Design review of an antibody Fv against an anaerobic benzoate catabolism transcriptional regulator from Actinomycetota

Target: MSGNADREYVIRGPQSFGMALREFRLRRGLTQAELAKTSGLHRSYLSELERGSTTDAVRYLVLACRALDLEIVLRPREGARKNGA

Starting Fv: VH: DVQLQESGPSLVKPSQTLSLTCSVTGDSITRGAWSWIRKFPGNRLEYMGYVRYDGTTVYNPSLKSRISITRDTSKNQYYLDLNSVTTEDTATYYCANMIGDYWGQGTLVTVSA VL: DIVLTQSPATLSVTPGNSVSLSCRASQSVDKVLHWYQQKSHESPRLLIKFADQLESGIPSRFSGSGSGTDFTLSINSVETEDFGMYFCQQLETAVVTFGGGTKLEIK

Predicted complex (target, then binder):
């Protein structure tokens, strides 16, 4: 279990994905609107992603990965850690 | 584990600039967002502002003309400068990470002639 | 700025009883609301993040609820170590704000 910048999230479905996005966003000091702007997403869609209320795509990815004995993990990219200065 | 420690003067005269340092260990300040918060006599908290992972800042509008938050990534430190202080700026000053799971122990700054 | 209004300002309670503290936002903050405890001579301590997520190391007698504008911190069977100040904080907007606090004191 790493400190602030090294946190990893195992994705178990849409809700854990949304919670991870929200936490990573807030730890970087970004509002939902600011993240939407830089990602090119509509803010309303980003809000739905963070709440875990979008389509079943994430759930289906998790189910497929589990059947293959794989897990999905969100973690900071190595380059992002080095370039975030 | 992550640790934050405030340092700076405990007494500042009115009209001067209050300058504090937060030293961060256990994490790189380039990976998160880092705040200054103060507690007034009477137990009211005020969120003063923060510096983001990319070095940009957000300030409380009530302080916008007087506040500056900066950082030195090579020293893993970030700083508060509050200009033109008055006795109303007497408070305990805290550094903390944005999400609020790590706090410094706080430093009391008294503004007095 | 989002104004967070905490009520009551002071809450007197006999240890062993349960209490609820209110935080109301002037506009929706979704679930991006944290609760802190601050005892005398200590730094604030994060209790609850994102309205209802208990922080690691916090006793299970603490819980949070709410979304949008109305939020509650609940303490089941208050212990003597729980007396002190309680603050809510919203992080939904770029300008982060705290509530005015609730003082929890022994009756």
């Amino acid at each position: 279990m790493s400190g602030n910048a090294d946190r990893e999230y195992v994705i178990r479905g849409p809700q854990s994905f949304g919670m991870a996005l929200r936490e990573f966003r807030l730890r970087r000091g970004l509002t939902q609107a600011e993240l939407a702007k830089t990602s090119g997403l509509h803010r309303s869609y980003l809000s739905e992603l963070e709440r875990g209320s979008t389509t079943d795509a994430v759930r289906y990815l998790v189910l497929a990965c589990r059947a293959l004995d794989l897990e999905i993990v969100l973690r900071p990219r190595e380059g992002a850690r080095k370039n975030g200065a | 584990d992550v640790q934050l420690q405030e340092s700076g003067p405990s007494l500042v005269k009115p009209s001067q600039t209050l300058s504090l340092t937060c030293s961060v260990t256990g994490d790189s300040i380039t990976r998160g967002a880092w705040s200054w918060i103060r507690k007034f006599p009477g137990n009211r908290l005020e969120y003063m502002g923060y510096v983001r992972y990319d070095g940009t800042t957000v300030y409380n509008p009530s302080l916008k003309s007087r506040i500056s938050i900066t950082r030195d990534t090579s020293k893993n430190q970030y700083y508060l400068d509050l200009n033109s202080v008055t006795t109303e700026d007497t408070a305990t000053y805290y550094c903390a990470n944005m999400i609020g799971d790590y706090w410094g122990q706080g430093t009391l700054v008294t503004v007095s002639a | 700025d989002i104004v967070l209004t905490q009520s009551p300002a002071t809450l007197s309670v006999t240890p062993g009883n349960s209490v609820s503290l209110s935080c109301r936002a002037s506009q929706s903050v979704d679930k991006v609301l944290h609760w802190y405890q601050q005892k005398s001579h200590e730094s604030p301590r994060l209790l609850i993040k994102f309205a209802d997520q208990l922080e690691s190391g916090i006793p299970s007698r603490f819980s949070g609820s709410g979304s949008g504008t109305d939020f509650t911190l609940s303490i089941n069977s208050v212990e003597t170590e729980d007396f002190g100040m309680y603050f809510c904080q919203q992080l939904e907007t770029a300008v982060v704000t705290f509530g005015g606090g609730t003082k929890l004191e022994i009756k």

The starting Fv sits across the target's helix from M19 to R28 and the turn at G29 and L30, with outlying salt bridges to D6, E34 and R51. Antibody residues are marked heavy-chain or light-chain and numbered sequentially along each chain; unmarked residues are the target's. Nothing here has been made or assayed, so all structures and binding effects are predictions.

The first candidate combines heavy-chain M98K, where methionine rests on G29, with light-chain A94R, where alanine only grazes T31 and E34. It outperforms the start in silico and becomes the running best. The lysine keeps G29 and hydrogen-bonds to the L26 backbone, while the arginine lies against T31 and forms a salt bridge with E34. Both long, basic side chains reach polar partners, so either could explain the gain.

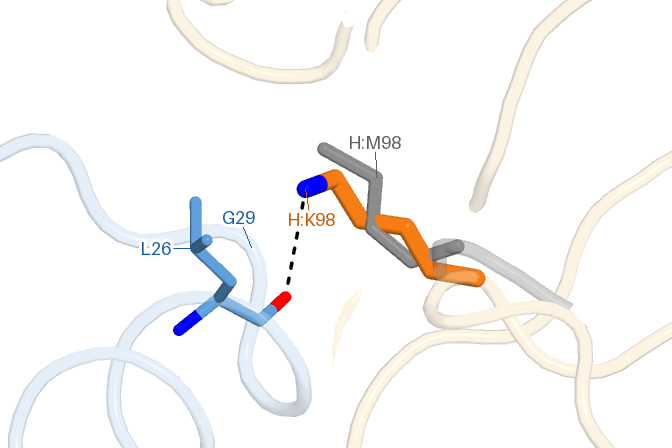
Heavy-chain M98K beside L26 and G29, with the old side chain gray, the new one orange and target residues blue. Throughout, dashed lines are the polar contacts of just the one model drawn; the description keeps to bonds found in a majority of the models.

Next, heavy-chain Y102L replaces a tyrosine that skims R7, and light-chain R94K alters the partner of T31 and E34. The pair is predicted to be harmless but no help. The leucine finds no steady contact and the lysine only brushes T31 and E34, suggesting that this particular salt bridge is dispensable.

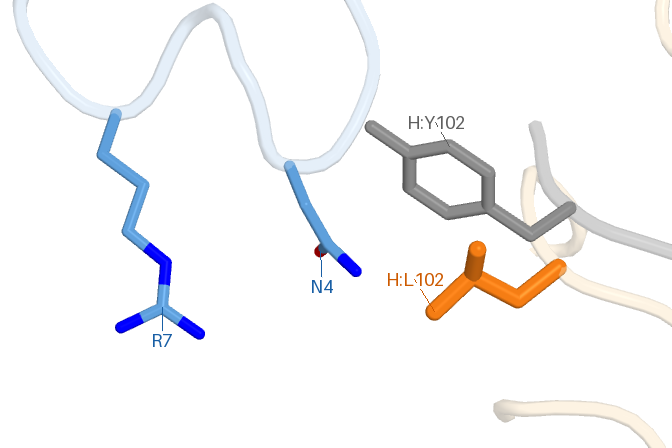
Heavy-chain Y102L with N4 and R7.

Heavy-chain A33I changes an alanine that touches R28 and shares a backbone hydrogen bond with R27; light-chain K31G removes a lysine at the fringe of R22. The calculation strongly disfavors this candidate and cannot place it reliably. A branched side chain may not fit where the backbones meet, though the glycine could also loosen its loop.

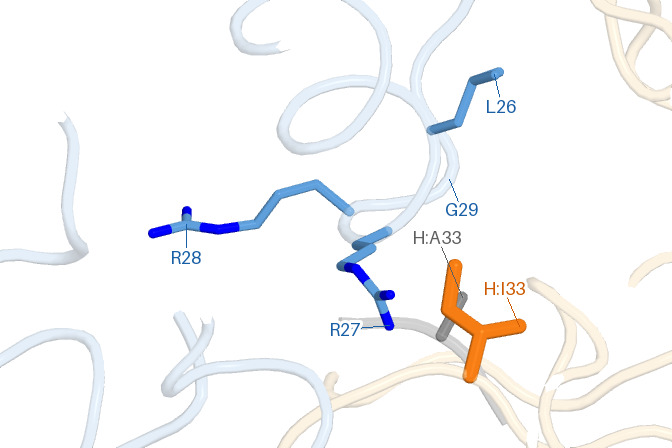
Heavy-chain A33I with L26, R27, R28 and G29.

Heavy-chain I99L and light-chain F50L change residues that between them cover R22, E23, L26 and R27. The calculation is indifferent, and the running best stays. The heavy-chain leucine contacts L26 and R27, the light-chain leucine keeps R22 and E23, and light-chain V32 picks up L26. Heavy-chain K98 loses its contacts, but the hydrophobic groups appear able to share out this helix face in more than one way.

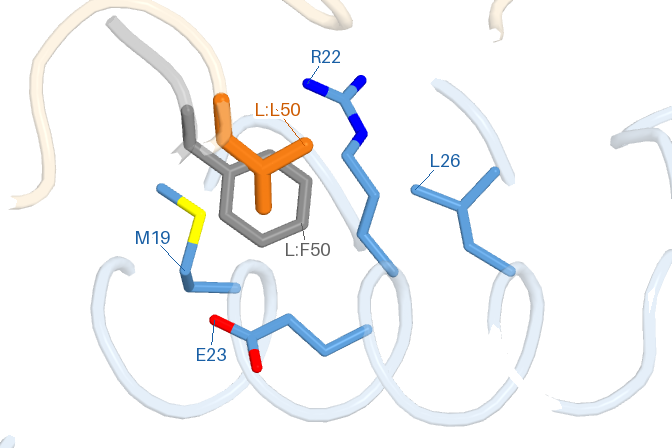
Light-chain F50L with M19, R22, E23 and L26.

Heavy-chain D101E lengthens the acid that bridges R7 and R27, while light-chain F50I replaces the ring over R22, E23 and L26. This candidate underperforms in silico. The glutamate keeps both bridges, but the isoleucine reaches only R22, and heavy-chain K98 loses its hydrogen bond. Thinner coverage of the helix is a plausible cause.

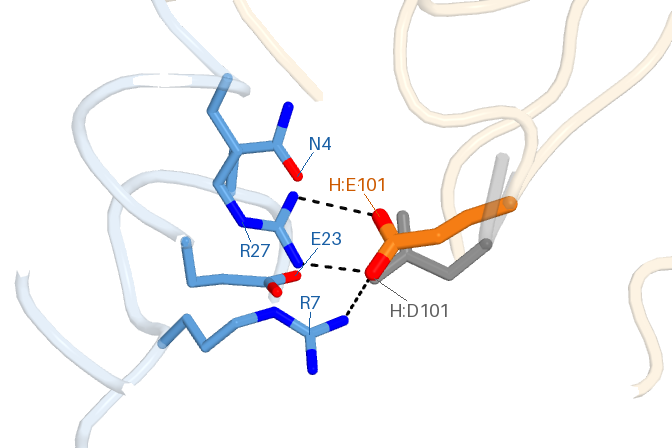
Heavy-chain D101E with N4, R7, E23 and R27.

Another candidate puts acids in place of a tyrosine near R7 and a valine against R22, through heavy-chain Y102E and light-chain V32D. Together they are predicted to be harmful. The glutamate hydrogen-bonds to the G3 backbone and the aspartate pairs with R22, while heavy-chain K98 again loses its bond to L26. The new polar contacts may not repay the cost of stripping water from the acids.

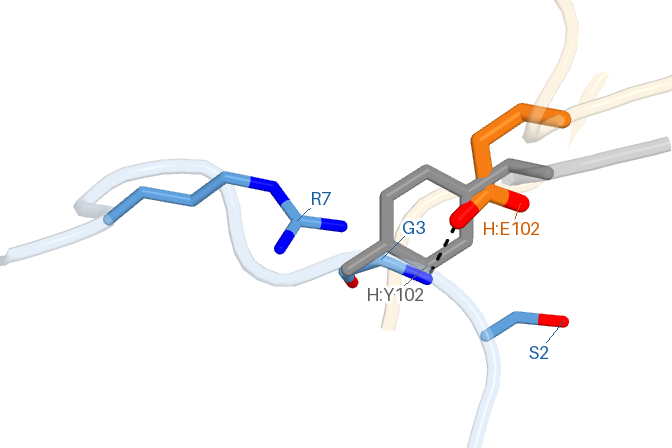
Heavy-chain Y102E with S2, G3 and R7.

Heavy-chain D101W replaces the acid between R7 and R27, and light-chain Q53M replaces a glutamine touching M19. The predicted effect is neutral, and neither is kept. Tryptophan lies against R7, E23 and R27, and methionine retains M19. A broad ring can stack on arginines, which may offset the lost salt bridges.

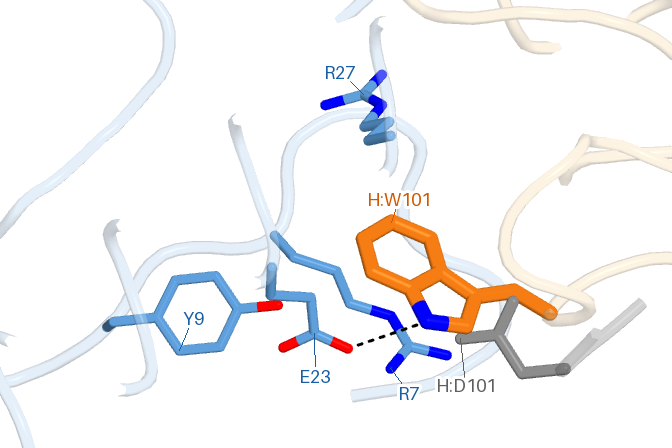
Heavy-chain D101W with R7, Y9, E23 and R27.

Heavy-chain K98M undoes the lysine at L26 and G29, alongside light-chain F50H at the ring on R22, E23 and L26. In silico, this candidate draws level with the running best without replacing it. Methionine keeps G29, and histidine shifts to M19 and R22. The lysine's hydrogen bond looks optional, hinting that light-chain A94R supplied more of the earlier gain, although the histidine clouds the comparison.

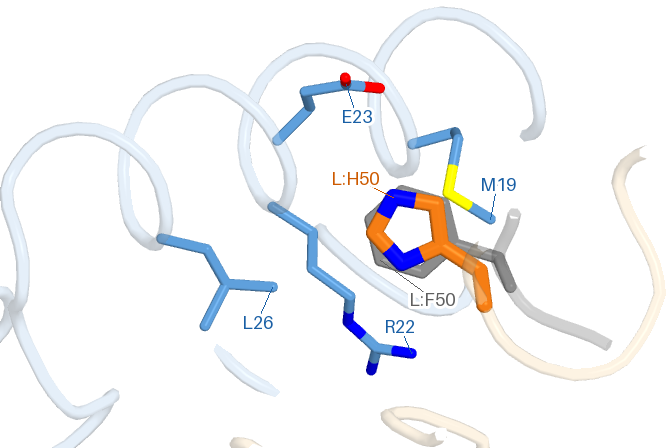
Light-chain F50H with M19, R22, E23 and L26.

Heavy-chain R52E reverses the charge that touches G29 and pairs with E34, and heavy-chain D101G removes the partner of R7 and R27. The combination underperforms badly in silico, leaving no trustworthy model of the complex. Disrupting charge pairs on both sides of the site, with no packing in return, is the likely reason.

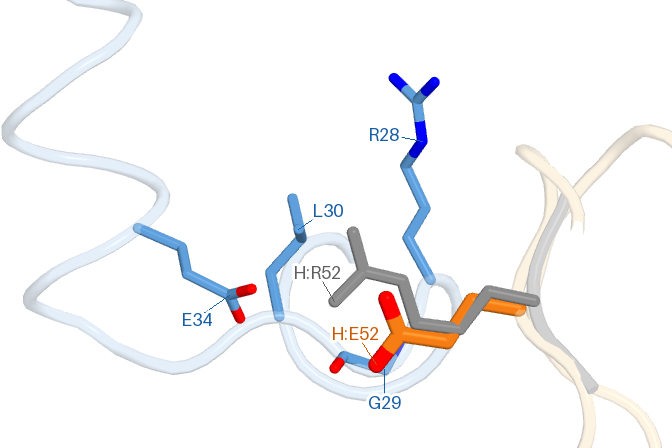
Heavy-chain R52E laid onto the earlier design's pose, with R28, G29, L30 and E34.

Light-chain Q53T shortens the residue on M19, and light-chain R94A withdraws the arginine from T31 and E34. The pair is predicted to be very harmful, and the binding mode becomes uncertain. Lost reach at both edges may matter, but the start has this same alanine and still docks, so the reversion alone is an incomplete explanation.

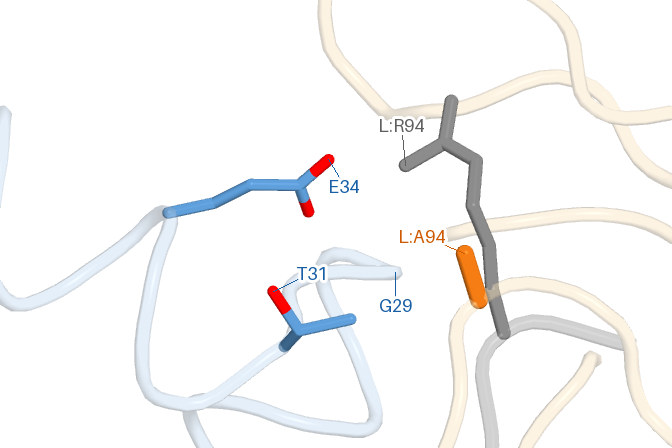
Light-chain R94A with G29, T31 and E34.

Heavy-chain D101T removes the acid facing R7 and R27, while light-chain K49N removes a framework lysine paired with E23. This candidate is heavily disfavored by the calculation, which settles on no dependable placement. Short neutral residues probably supply neither the charge pairing nor the broad surface that tryptophan offered.

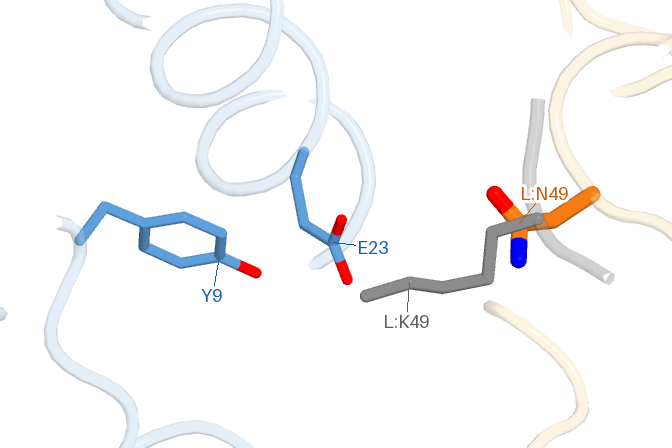
Light-chain K49N with Y9 and E23.

Heavy-chain R31F gives up a salt bridge to D6, and heavy-chain G32Y adds a side chain where glycine scarcely meets R27 and R28. The pair outperforms the running best in silico, and both are carried forward. Phenylalanine nestles among F24, R28, P76, A80 and R81, with its backbone hydrogen-bonded to R28, and tyrosine lies along R27. Heavy-chain S28 also bonds to the R81 backbone. Filling the largely nonpolar recess between the helix and the target's C-terminal segment seems worth more than the salt bridge.

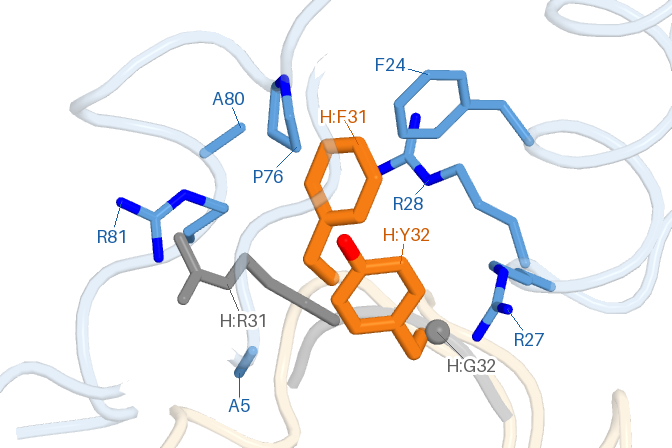
Heavy-chain R31F and G32Y with A5, F24, R27, R28, P76, A80 and R81.

Heavy-chain S28Y then replaces that serine at R81, together with heavy-chain Y50F at the ring over G29. These mutations are predicted to be helpful and give a new running best. The tyrosine lies against R81 and K82, heavy-chain T30 gains K82 and N83, and the phenylalanine keeps G29. Wider coverage of the C-terminal segment is the likelier reason, though neither mutation is tried alone.

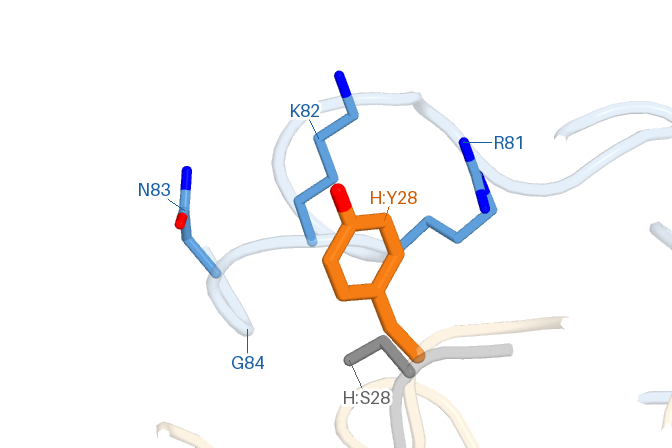
Heavy-chain S28Y with R81, K82, N83 and G84.

Heavy-chain Y32W enlarges the ring on R27, and heavy-chain R52E replaces the arginine that bonds to the G29 backbone and E34. The calculation disfavors the result. Tryptophan spreads over N4, A5, F24, R27, R28 and P76, but heavy-chain F31 loses F24 and heavy-chain T30 loses its packing against K82 and N83. The glutamate sits near the like-charged E34. Repulsion, crowding or both may outweigh the added surface.

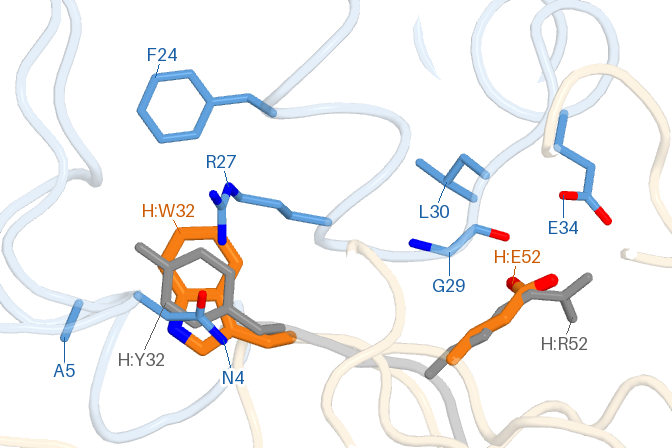
Heavy-chain Y32W and R52E with N4, A5, F24, R27, G29, L30 and E34.

Heavy-chain T30N changes the threonine against K82 and N83, while heavy-chain R52P replaces the arginine at G29 and E34. This candidate underperforms in silico. Asparagine keeps a hydrogen bond to the K82 backbone but not the packing, and proline touches G29 without either of the arginine's polar links. Either loss could account for the decline.

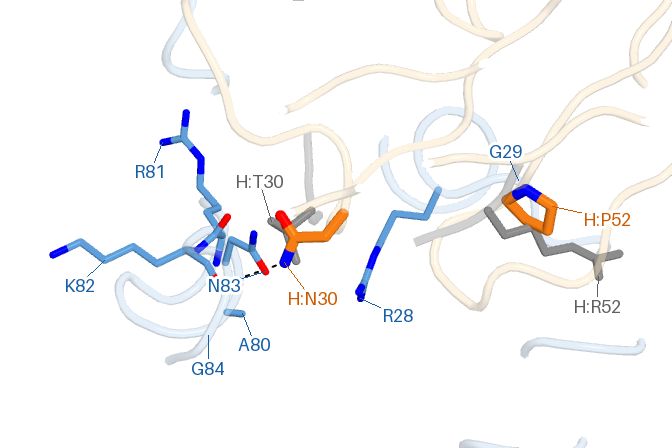
Heavy-chain T30N and R52P with R28, G29, A80, R81, K82, N83 and G84.

Heavy-chain F31R and Y32G restore the original residues in place of the rings in the F24 recess and along R27. The predicted harm is large. The arginine regains D6, but the aromatic packing disappears, as does the salt bridge from heavy-chain D27 to R81. This reversal supports the value of the two rings as a pair.

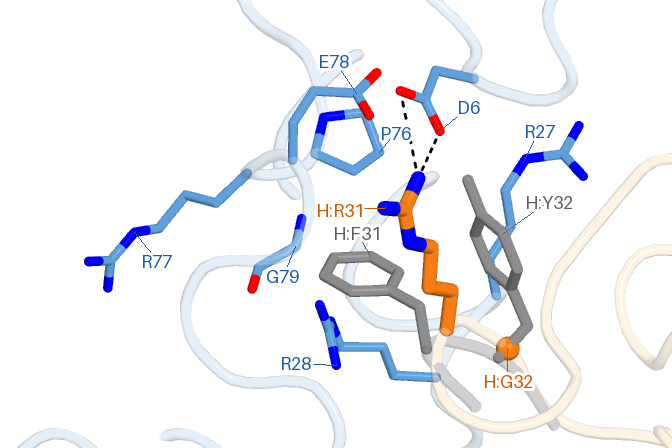
Heavy-chain F31R and Y32G with D6, R27, R28, P76, R77, E78 and G79.

The best design overall carries heavy-chain S28Y, R31F, G32Y, Y50F and M98K, plus light-chain A94R. It far outperforms the start in silico, and its interface is modelled with confidence.

Final Fv: VH: DVQLQESGPSLVKPSQTLSLTCSVTGDYITFYAWSWIRKFPGNRLEYMGFVRYDGTTVYNPSLKSRISITRDTSKNQYYLDLNSVTTEDTATYYCANKIGDYWGQGTLVTVSA VL: DIVLTQSPATLSVTPGNSVSLSCRASQSVDKVLHWYQQKSHESPRLLIKFADQLESGIPSRFSGSGSGTDFTLSINSVETEDFGMYFCQQLETRVVTFGGGTKLEIK

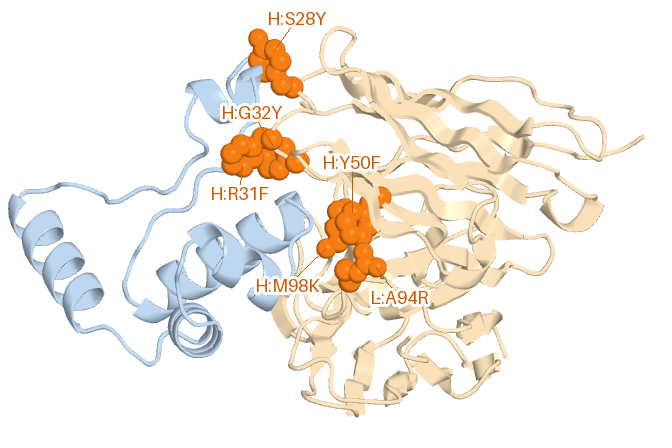
The final complex, with the target pale blue, the binder pale orange and side chains that differ from the start as orange spheres.

Against this target, the predictions most clearly favor aromatic side chains at heavy-chain 31 and 32, filling the recess by F24 and P76 and covering R27. They also favor tyrosine at heavy-chain 28 and threonine at heavy-chain 30 along R81 to N83, a small residue at heavy-chain 33, and arginine at heavy-chain 52 facing G29 and E34. Light-chain 94 appears to suit a long basic residue, and light-chain K49 is worth keeping opposite E23. Heavy-chain 101 accepts aspartate or tryptophan beside R7 and R27, while heavy-chain 98 and 99 and light-chain 50 tolerate some substitution.

The predictions argue against an acid facing E34, extra acids at heavy-chain 102 and light-chain 32, and small neutral residues at heavy-chain 101. Because every candidate changes two residues, these single-position preferences remain inferences.